The surface this binder covered was a mixed one. Exposed helices offered greasy side chains ringed by acidic and basic ones, and a loop and a strand edge lay beside them. The target was HPr kinase from Alphaproteobacteria, possibly only one domain of it. The binder was an antibody Fv, a heavy variable domain (H:) paired with a light one (L:). Residues were numbered sequentially along each chain, not by an antibody scheme.

Target sequence: MNEFQANGGSNGSHNGGAGNGADGGDGALRRELQIVNKRGLHARASAKFVMLAETFEADITVSRCGETVGGTSIMGLMMLAAAPGTSIEIAASGPQAQEAMEALSALVADRFGEGE

Starting binder, both chains: VH: EVKLHQSGAELVNPGASVKISCKAPGYTSKNPYIEWVKQRPGHGLEWIGEIDPEDGETNYNEKFKDKATFTADTSSNTAYMQLSSLTSDDSAVYYCAKRPLDYWGQGTTVTVSS VL: DIELTQSPSSMYASLGERVTITCKASQDVSVFFNWFQQKPGKSPKTLIYHARLLQDGVPSRFSGSGSGQDYSLIISSLEFEDMGIYYCLQYDELPYTFGGGTKLELK

Here is the predicted structure of the unmutated complex.
Amino acid sequence: MNEFQANGGSNGSHNGGAGNGADGGDGALRRELQIVNKRGLHARASAKFVMLAETFEADITVSRCGETVGGTSIMGLMMLAAAPGTSIEIAASGPQAQEAMEALSALVADRFGEGE
Amino acid sequence: EVKLHQSGAELVNPGASVKISCKAPGYTSKNPYIEWVKQRPGHGLEWIGEIDPEDGETNYNEKFKDKATFTADTSSNTAYMQLSSLTSDDSAVYYCAKRPLDYWGQGTTVTVSS
Amino acid sequence: DIELTQSPSSMYASLGERVTITCKASQDVSVFFNWFQQKPGKSPKTLIYHARLLQDGVPSRFSGSGSGQDYSLIISSLEFEDMGIYYCLQYDELPYTFGGGTKLELK
């Protein structure tokens, strides 16, 4: 099955089952989330994202415009420059990938706890 | 299942100090902070503060900064809280927990004799 | 400090009843919110973390909901073992703060 596993699938263990890769076929859960808080993915929002991501036994990456950073890197997240109305893609793999995706999706939808 | 184990009950004199230990499992999450909580009858639960055993970073509740001192021994996965200048108001059950208070120790009762 | 107002402070309920306990934060705390159960003489036990995730070993009759400033703990069908005191916690900002507790007793 090598030919179509190279194009991305759900069997996701090519990096040892918990890799940081966003390559296709790694079995990572992926979700596109719209940035809805007024200040976007700035320092405080990035710190909240990292705090939450660090509580899970999961490998988290975040992508925007072809750039991918680690979900536990505050500087990385800020460098994505995700403004309101833009989208990010979150990829999660590992034992708590689903729990992490649900929690991170809720945080983003809740404007990172910023009332605006 | 994560379990934190605390040291046993303490009966101490006013003005003394006590040191409570909290041993976490050998595997730690990416966020290894140990939280400390006080519970007295009629006063509910109060967050005392936290320590990152990896680098010694601490955050104290301002109410407790002159009462509690946190330390940690990374090699044994053990965090410590020292309570100083004990008074009857310090008689309580003290808990440790893993951040974000998702797993708790069994508690340590401190009784300050009056 | 963020203040958590927990309601009710005590209540009676019958076996099989749906129980809802509420907690209101003085500001938006997002997902940084936990629920605990404490039985007499025991340490607190985390039921719900990150506002709505069920902790390992906790029966599925427990659930958490809410966002922003308003949070609820729900027991879909009360069982005898659910008697005890329930606390909420925010960990959005330091110092972390707890609600005053809700004592749940059998009717």

In the starting model, H:K30 reached the target's A58 and D59, while H:N31 and H:P100 rested on E54 and T55. On the light chain, L:F32 lay against K48, M51, L52 and L107, L:H50 and L:L53 met around F56, and L:D92 paired with R44 and K48. L:D28 sat near D110, a residue of the same charge.

Structures and binding changes alike were computed, the latter from how a prediction model rated each variant's interface; nothing was measured. Each mutant was compared with the best design so far, the baseline.

**Mutant 1: position H:32**

If the binder underwent P to G at position 32 of H:, its complex with the target was predicted to form far less readily. The baseline stayed as it was. P32 sat in the first heavy-chain loop without a steady target contact, and G32 could not be placed with confidence. The contacts therefore didn't explain the loss, although glycine's extra flexibility may have unsettled the loop.

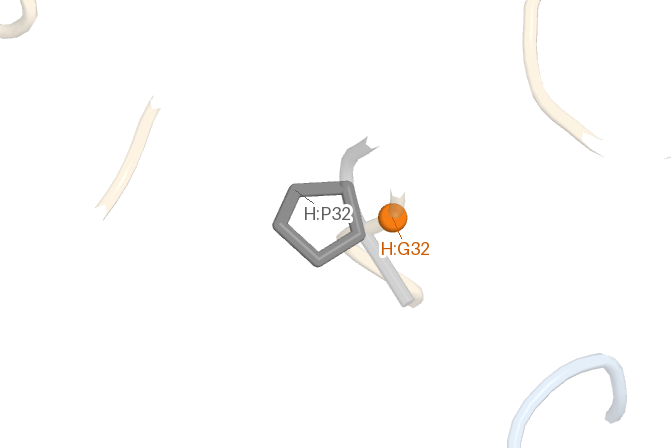
P to G at position H:32, with the old side chain gray and the new one orange; target residues are blue in these close-ups, but none is near enough to be drawn here. These views use one predicted model apiece and draw its polar contacts as dashes; a bond that most other predictions lack is treated as absent in the text.

**Mutant 2: positions H:102 and L:52**

Consider D to N at position H:102 together with R to L at position L:52, a pair predicted to improve binding by a large margin. It became the new baseline. H:102, in the third heavy-chain loop, had no steady target contact before or after. In the second light-chain loop, R52 had only grazed A106, whereas L52 settled against E102. Leucine's compact, nonpolar side chain may have suited this helix better than a long charged one, but the two mutations were not separated.

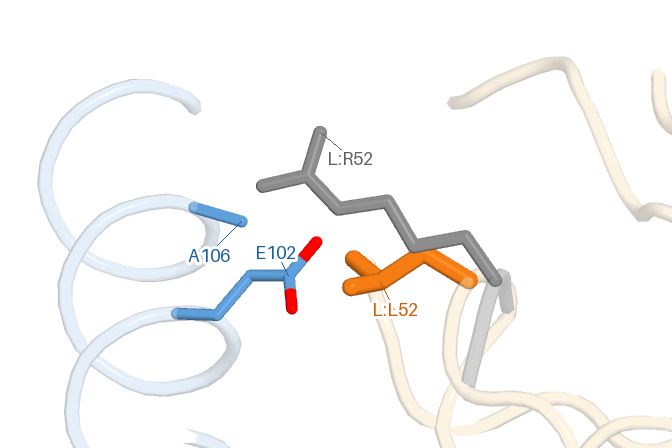
R to L at position L:52, shown with target residues E102 and A106.

**Mutant 3: position H:99**

The predicted binding call for R to Y at position H:99 was a loss, a plain one, and the baseline was kept. This residue sat in the third heavy-chain loop, where R99 had brushed M51. Y99 instead packed against T55, and L:E93 gained a salt bridge with R44. In exchange, L:F32 lost its contact with M51, and the backbone of L:D92 lost its hydrogen bond to K48. Those losses probably outweighed the gains.

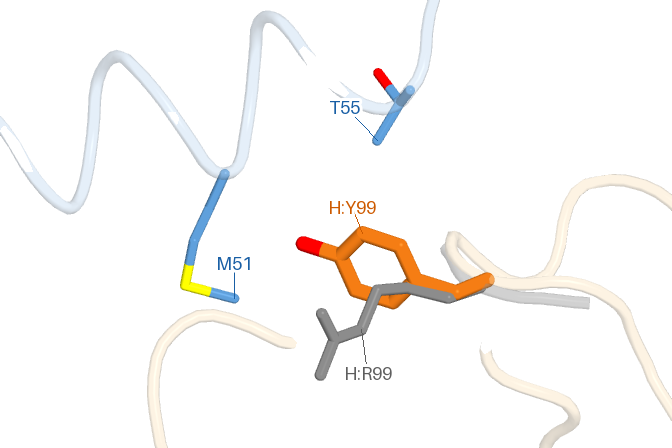
R to Y at position H:99, shown with target residues M51 and T55.

**Mutant 4: position H:100**

P to D at position H:100, applied to this binder, yielded a much looser predicted binder of the target, so the baseline did not change. P100, next along the same loop, had packed against T55. D100 had no reliable placement. A likely reason is that a compact nonpolar residue was exchanged for a charged one, which would rather face water than pack against a neighbor.

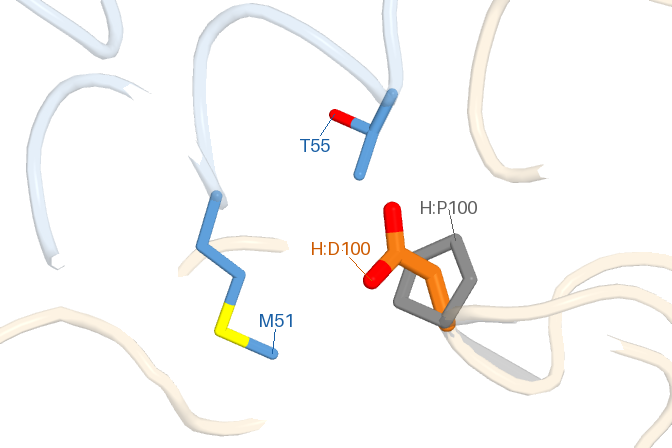
P to D at position H:100, laid onto the earlier design's pose, with target residues M51 and T55.

**Mutant 5: position L:30**

For the binder in complex with the target, S to R at position L:30 was predicted to be a strongly affinity-reducing change. The baseline stood. S30, in the first light-chain loop, had made a hydrogen bond to D110, and R30 found no dependable position. Arginine's positive charge should have suited D110, so its much greater size was the likelier problem.

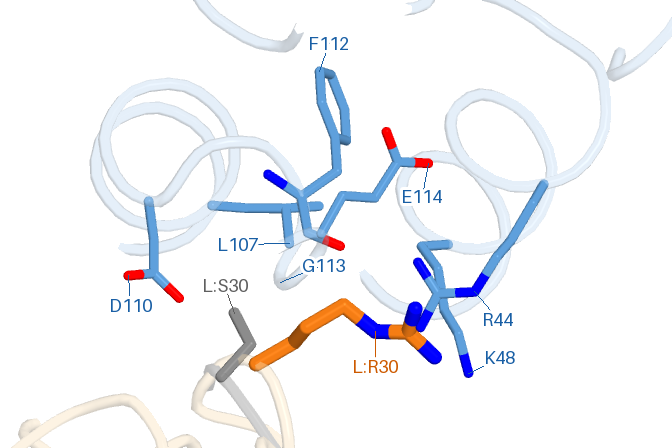
S to R at position L:30, laid onto the earlier design's pose, with target residues R44, K48, L107, D110, F112, G113 and E114.

**Mutant 6: position L:52**

If the binder underwent L to Y at position L:52, its complex was predicted to form far less readily, and the baseline was retained. L52 had been resting on E102 from the second light-chain loop. The model could not settle Y52 there. Tyrosine is bulkier than leucine and carries a polar hydroxyl, and either feature may have fitted this spot poorly.

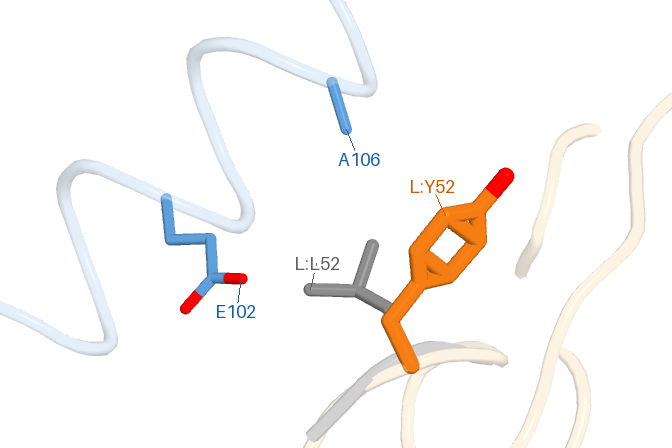
L to Y at position L:52, laid onto the earlier design's pose, with target residues E102 and A106.

**Mutant 7: position H:52**

Consider D to N at position H:52, which was predicted to improve binding plainly and became the new baseline. The residue lay in the second heavy-chain loop and had no steady target contact as either D52 or N52, so the contacts did not account for the gain. The mutation removed a negative charge from a binder facing several acidic target residues, which might have eased repulsion at a distance.

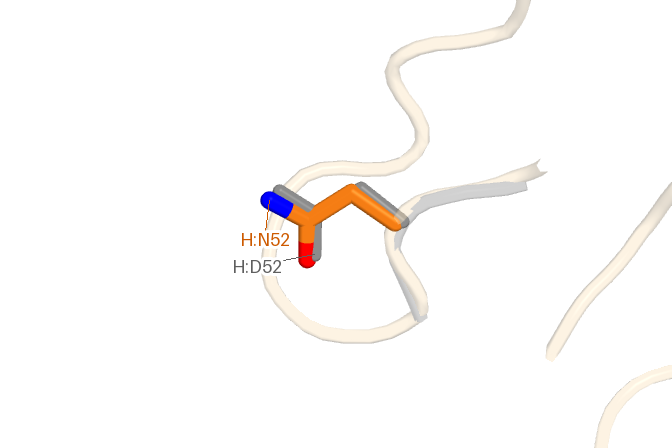
D to N at position H:52, with no target residue near enough to be drawn.

**Mutant 8: positions H:99 and L:52**

The predicted binding call for R to Y at position H:99 combined with L to R at position L:52 was a large loss, and the baseline was unchanged. Y99 moved from M51 to T55, as it had before. R52 only skimmed A106, where L52 had packed against E102, A103 and A106. The pose shifted: H:K30 gained packing on E54, while L:F32 lost M51 and the backbone of L:D92 lost K48. Giving up leucine's nonpolar packing probably contributed, but the pair could not be untangled here.

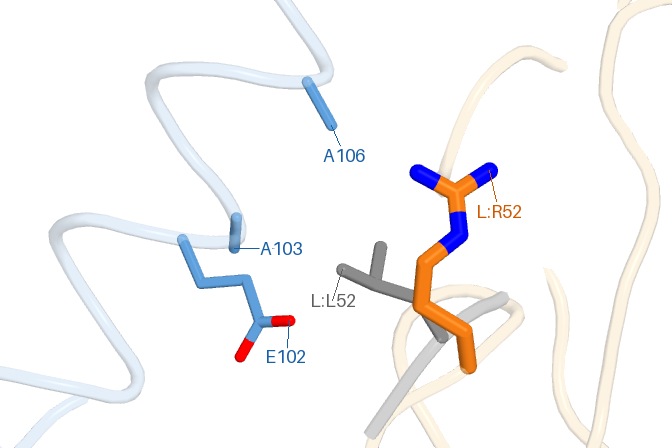
L to R at position L:52, shown with target residues E102, A103 and A106.

**Mutant 9: position L:30**

S to Y at position L:30, applied to this binder, yielded a much looser predicted binder, and the baseline was kept. The small S30 had again been hydrogen-bonded to D110, and Y30 had no trustworthy placement. Tyrosine can form hydrogen bonds too, so size again looked like the difficulty, as with arginine.

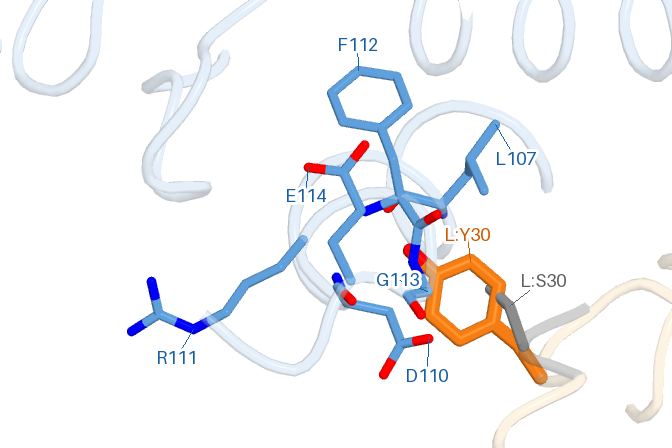
S to Y at position L:30, laid onto the earlier design's pose, with target residues L107, D110, R111, F112, G113 and E114.

**Mutant 10: position L:53**

For the binder in complex with the target, L to R at position L:53 was predicted to be a strongly affinity-reducing change, and the baseline remained. L53, in the second light-chain loop, had packed against F56 and E99. R53 could not be positioned confidently. Arginine might have paired with E99, but a charged group was probably a poor substitute for leucine beside the greasy ring of F56.

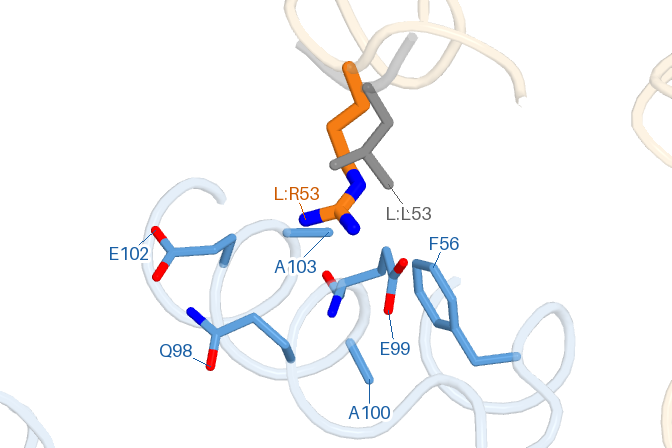
L to R at position L:53, laid onto the earlier design's pose, with target residues F56, Q98, E99, A100, E102 and A103.

**Mutant 11: positions H:30 and H:31**

If the binder underwent K to Y at position H:30 and N to Y at position H:31, its complex was predicted to form far less readily. The baseline was not replaced. In the first heavy-chain loop, K30 had bridged to D59 and hydrogen-bonded to the backbone of A58, while N31 had packed on E54. In a shifted pose, Y30 lay on I74 and Y31 on R44, A47 and M51. Losing lysine's charge opposite D59 may have hurt, though the two mutations came together.

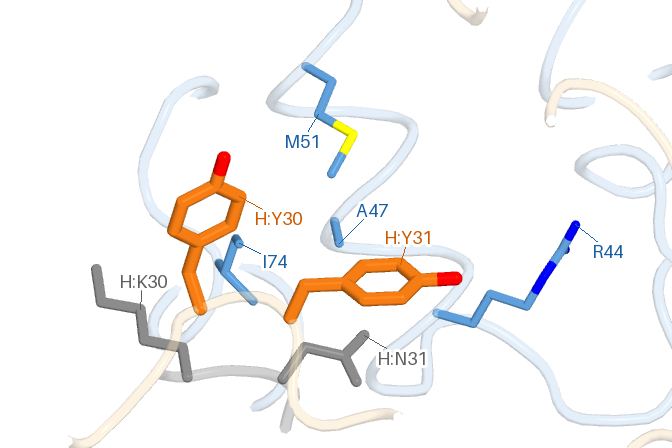
K to Y at position H:30 and N to Y at position H:31, with the old binder laid onto the new pose and target residues R44, A47, M51 and I74.

**Mutant 12: position L:53**

Consider L to T at position L:53, which was predicted to worsen binding severely and left the baseline in place. T53 still touched E99 but no longer F56. The pose shifted, and L:L52 lost E102, even as L:Y49 gained a hydrogen bond to Q96 and L:E93 a salt bridge with R44. Threonine is smaller and more polar than leucine, so it probably filled the space by F56 less well.

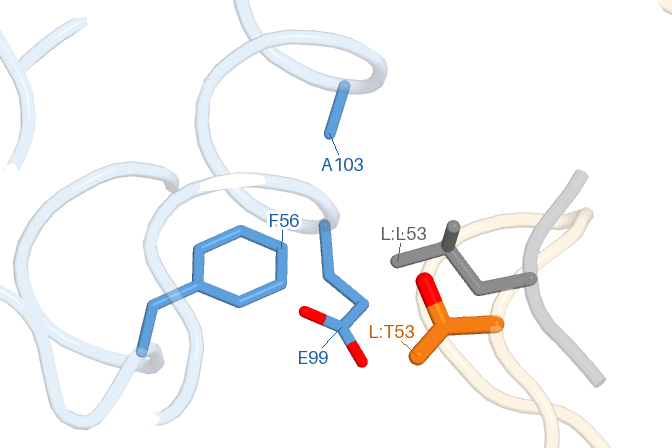
L to T at position L:53, shown with target residues F56, E99 and A103.

**Mutant 13: positions H:29 and L:32**

The predicted binding call for S to Y at position H:29 with F to S at position L:32 was a large loss, and the baseline held. H:S29 had made no steady target contact, whereas L:F32 had packed on K48, M51, L52 and L107. Neither replacement could be placed confidently. Removing the aromatic ring would plausibly have cost much nonpolar packing, but this mutant alone could not assign the blame.

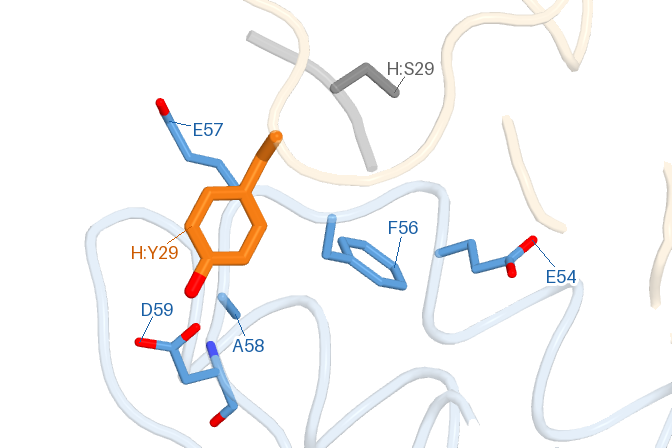
S to Y at position H:29, laid onto the earlier design's pose, with target residues E54, F56, E57, A58 and D59.

**Mutant 14: position L:49**

Y to K at position L:49, applied to this binder, yielded a much looser predicted binder, and the baseline was unchanged. Y49, a framework residue, had lightly touched F56, Q96 and E99. K49 made a salt bridge with E99, and H:R99 gained one with E54. Yet the pose shifted, and H:K30 lost the A58 backbone, L:L52 lost E102 and L:L53 lost F56. The new charge pairs probably did not repay that lost packing and hydrogen bonding.

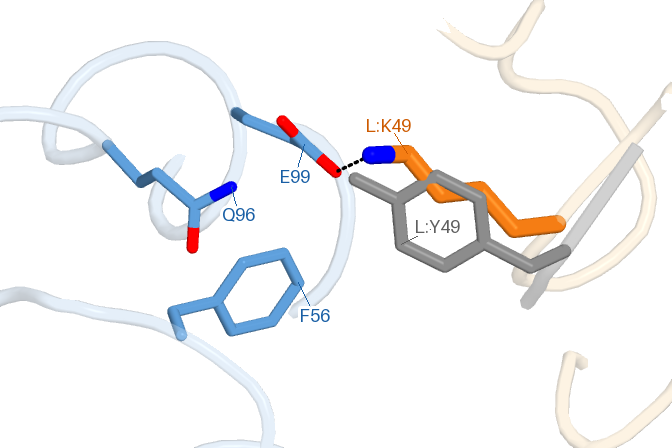
Y to K at position L:49, shown with target residues F56, Q96 and E99.

**Mutant 15: positions H:100 and L:53**

For the binder in complex with the target, P to S at position H:100 plus L to F at position L:53 was predicted to be a strongly affinity-reducing change. The baseline stayed. S100 kept only a faint touch on T55. F53 spread across F56, E99, E102 and A103, but L:V31 lost L107, L:L52 lost E102 and the backbone of L:D92 lost K48. Phenylalanine's bulk may have displaced its neighbors; the serine may also have contributed.

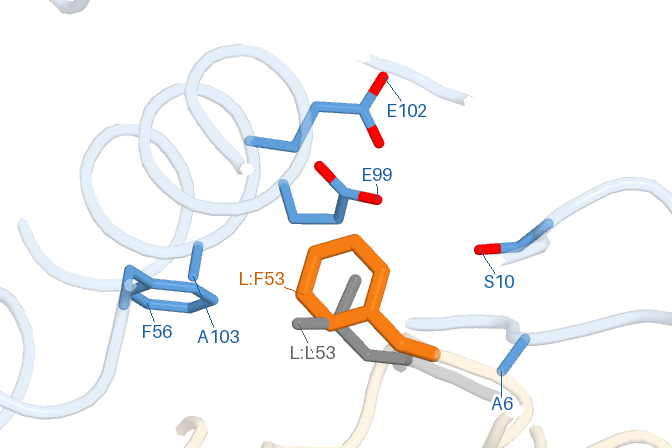
L to F at position L:53, with the old binder laid onto the new pose and target residues A6, S10, F56, E99, E102 and A103.

**Mutant 16: position H:30**

If the binder underwent K to E at position H:30, its complex was predicted to form far less readily, and the baseline was kept. K30's salt bridge with D59 and its hydrogen bond to the A58 backbone disappeared. In a shifted pose, E30 packed on and hydrogen-bonded to T72, and L:L52 lost E102. The likely reason was charge: glutamate would repel D59, where lysine had attracted it.

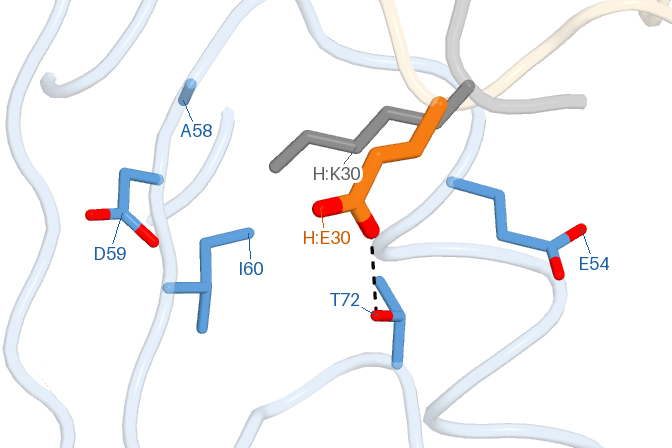
K to E at position H:30, shown with target residues E54, A58, D59, I60 and T72.

**Mutant 17: position L:32**

Consider F to Y at position L:32, which was predicted to worsen binding severely, leaving the baseline as it was. Y32 kept its packing on K48, L52 and L107 and gained a hydrogen bond to the backbone of K48. However, it lost M51, and the pose shifted. The added hydroxyl probably sat uneasily in such largely nonpolar surroundings, despite its new hydrogen bond.

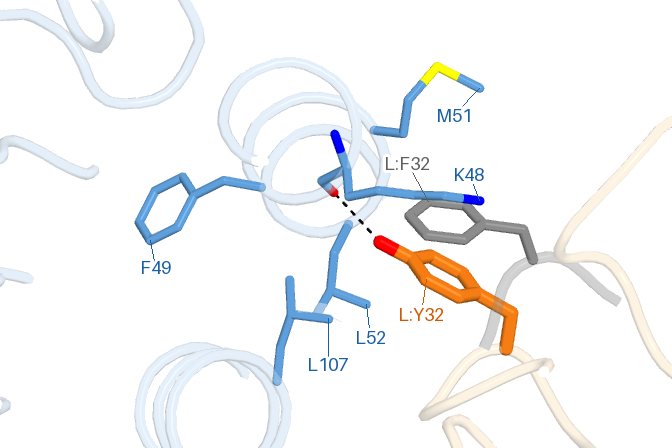
F to Y at position L:32, shown with target residues K48, F49, M51, L52 and L107.

**Mutant 18: position L:28**

The predicted binding call for D to Y at position L:28 was a gain, a plain one, and this mutant became the baseline. D28, in the first light-chain loop, had packed on G113 but sat close to the like-charged D110. Y28 packed on M1, D110 and G113 and hydrogen-bonded to D110. H:K30 lost its hydrogen bond to the A58 backbone. Replacing a repelling charge with a neutral aromatic residue probably explained the benefit.

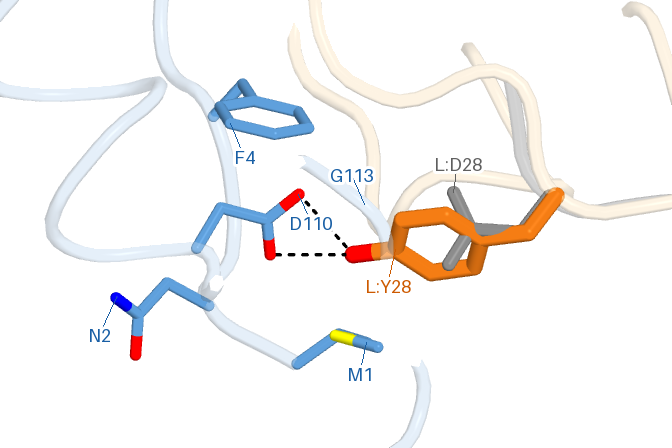
D to Y at position L:28, with the old binder laid onto the new pose and target residues M1, N2, F4, D110 and G113.

**The final design**

The best design overall carried D to N at positions H:52 and H:102, D to Y at L:28 and R to L at L:52. Its predicted improvement over the start was large.

Final binder, both chains: VH: EVKLHQSGAELVNPGASVKISCKAPGYTSKNPYIEWVKQRPGHGLEWIGEINPEDGETNYNEKFKDKATFTADTSSNTAYMQLSSLTSDDSAVYYCAKRPLNYWGQGTTVTVSS VL: DIELTQSPSSMYASLGERVTITCKASQYVSVFFNWFQQKPGKSPKTLIYHALLLQDGVPSRFSGSGSGQDYSLIISSLEFEDMGIYYCLQYDELPYTFGGGTKLELK

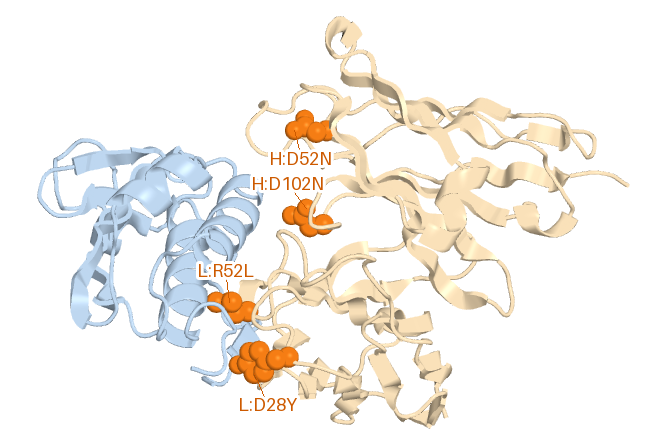
The whole final complex, with the target pale blue, the binder pale orange and the side chains that differ from the start as orange spheres.

**What this target wanted from a binder**

The predictions favored a nonpolar light-chain center. At L:32, phenylalanine served best against K48, M51, L52 and L107; even tyrosine was costly. At L:53, leucine suited F56 and E99, while arginine and threonine each failed alone in the model, and phenylalanine was tried only alongside another mutation. Leucine was also favored at L:52, against E102, A103 and A106. Tyrosine was worse there, and arginine fared worse in both pairings that compared the two, though never in isolation.

Around that center, polarity and charge had to match the target. L:30 favored a small serine near D110, not a large side chain, and L:28 favored neutral tyrosine over aspartate. H:30 called for a positive charge facing D59; glutamate was clearly unfavorable. At H:100, proline against T55 was preferred to aspartate, with serine's effect left unresolved. H:99 favored arginine over tyrosine.

Contacts were not the whole story. H:32 favored proline and H:52 asparagine without steady contacts to explain either, and the share owed to asparagine at H:102 remained unknown. The mutants at L:49 and L:53 also showed that new contacts could accompany a worse prediction when the pose shifted. The predictions therefore favored keeping the nonpolar center intact, avoiding acidic side chains beside the target's acids, and judging a new contact by what it displaced. Whether any of these designs truly binds remained unknown.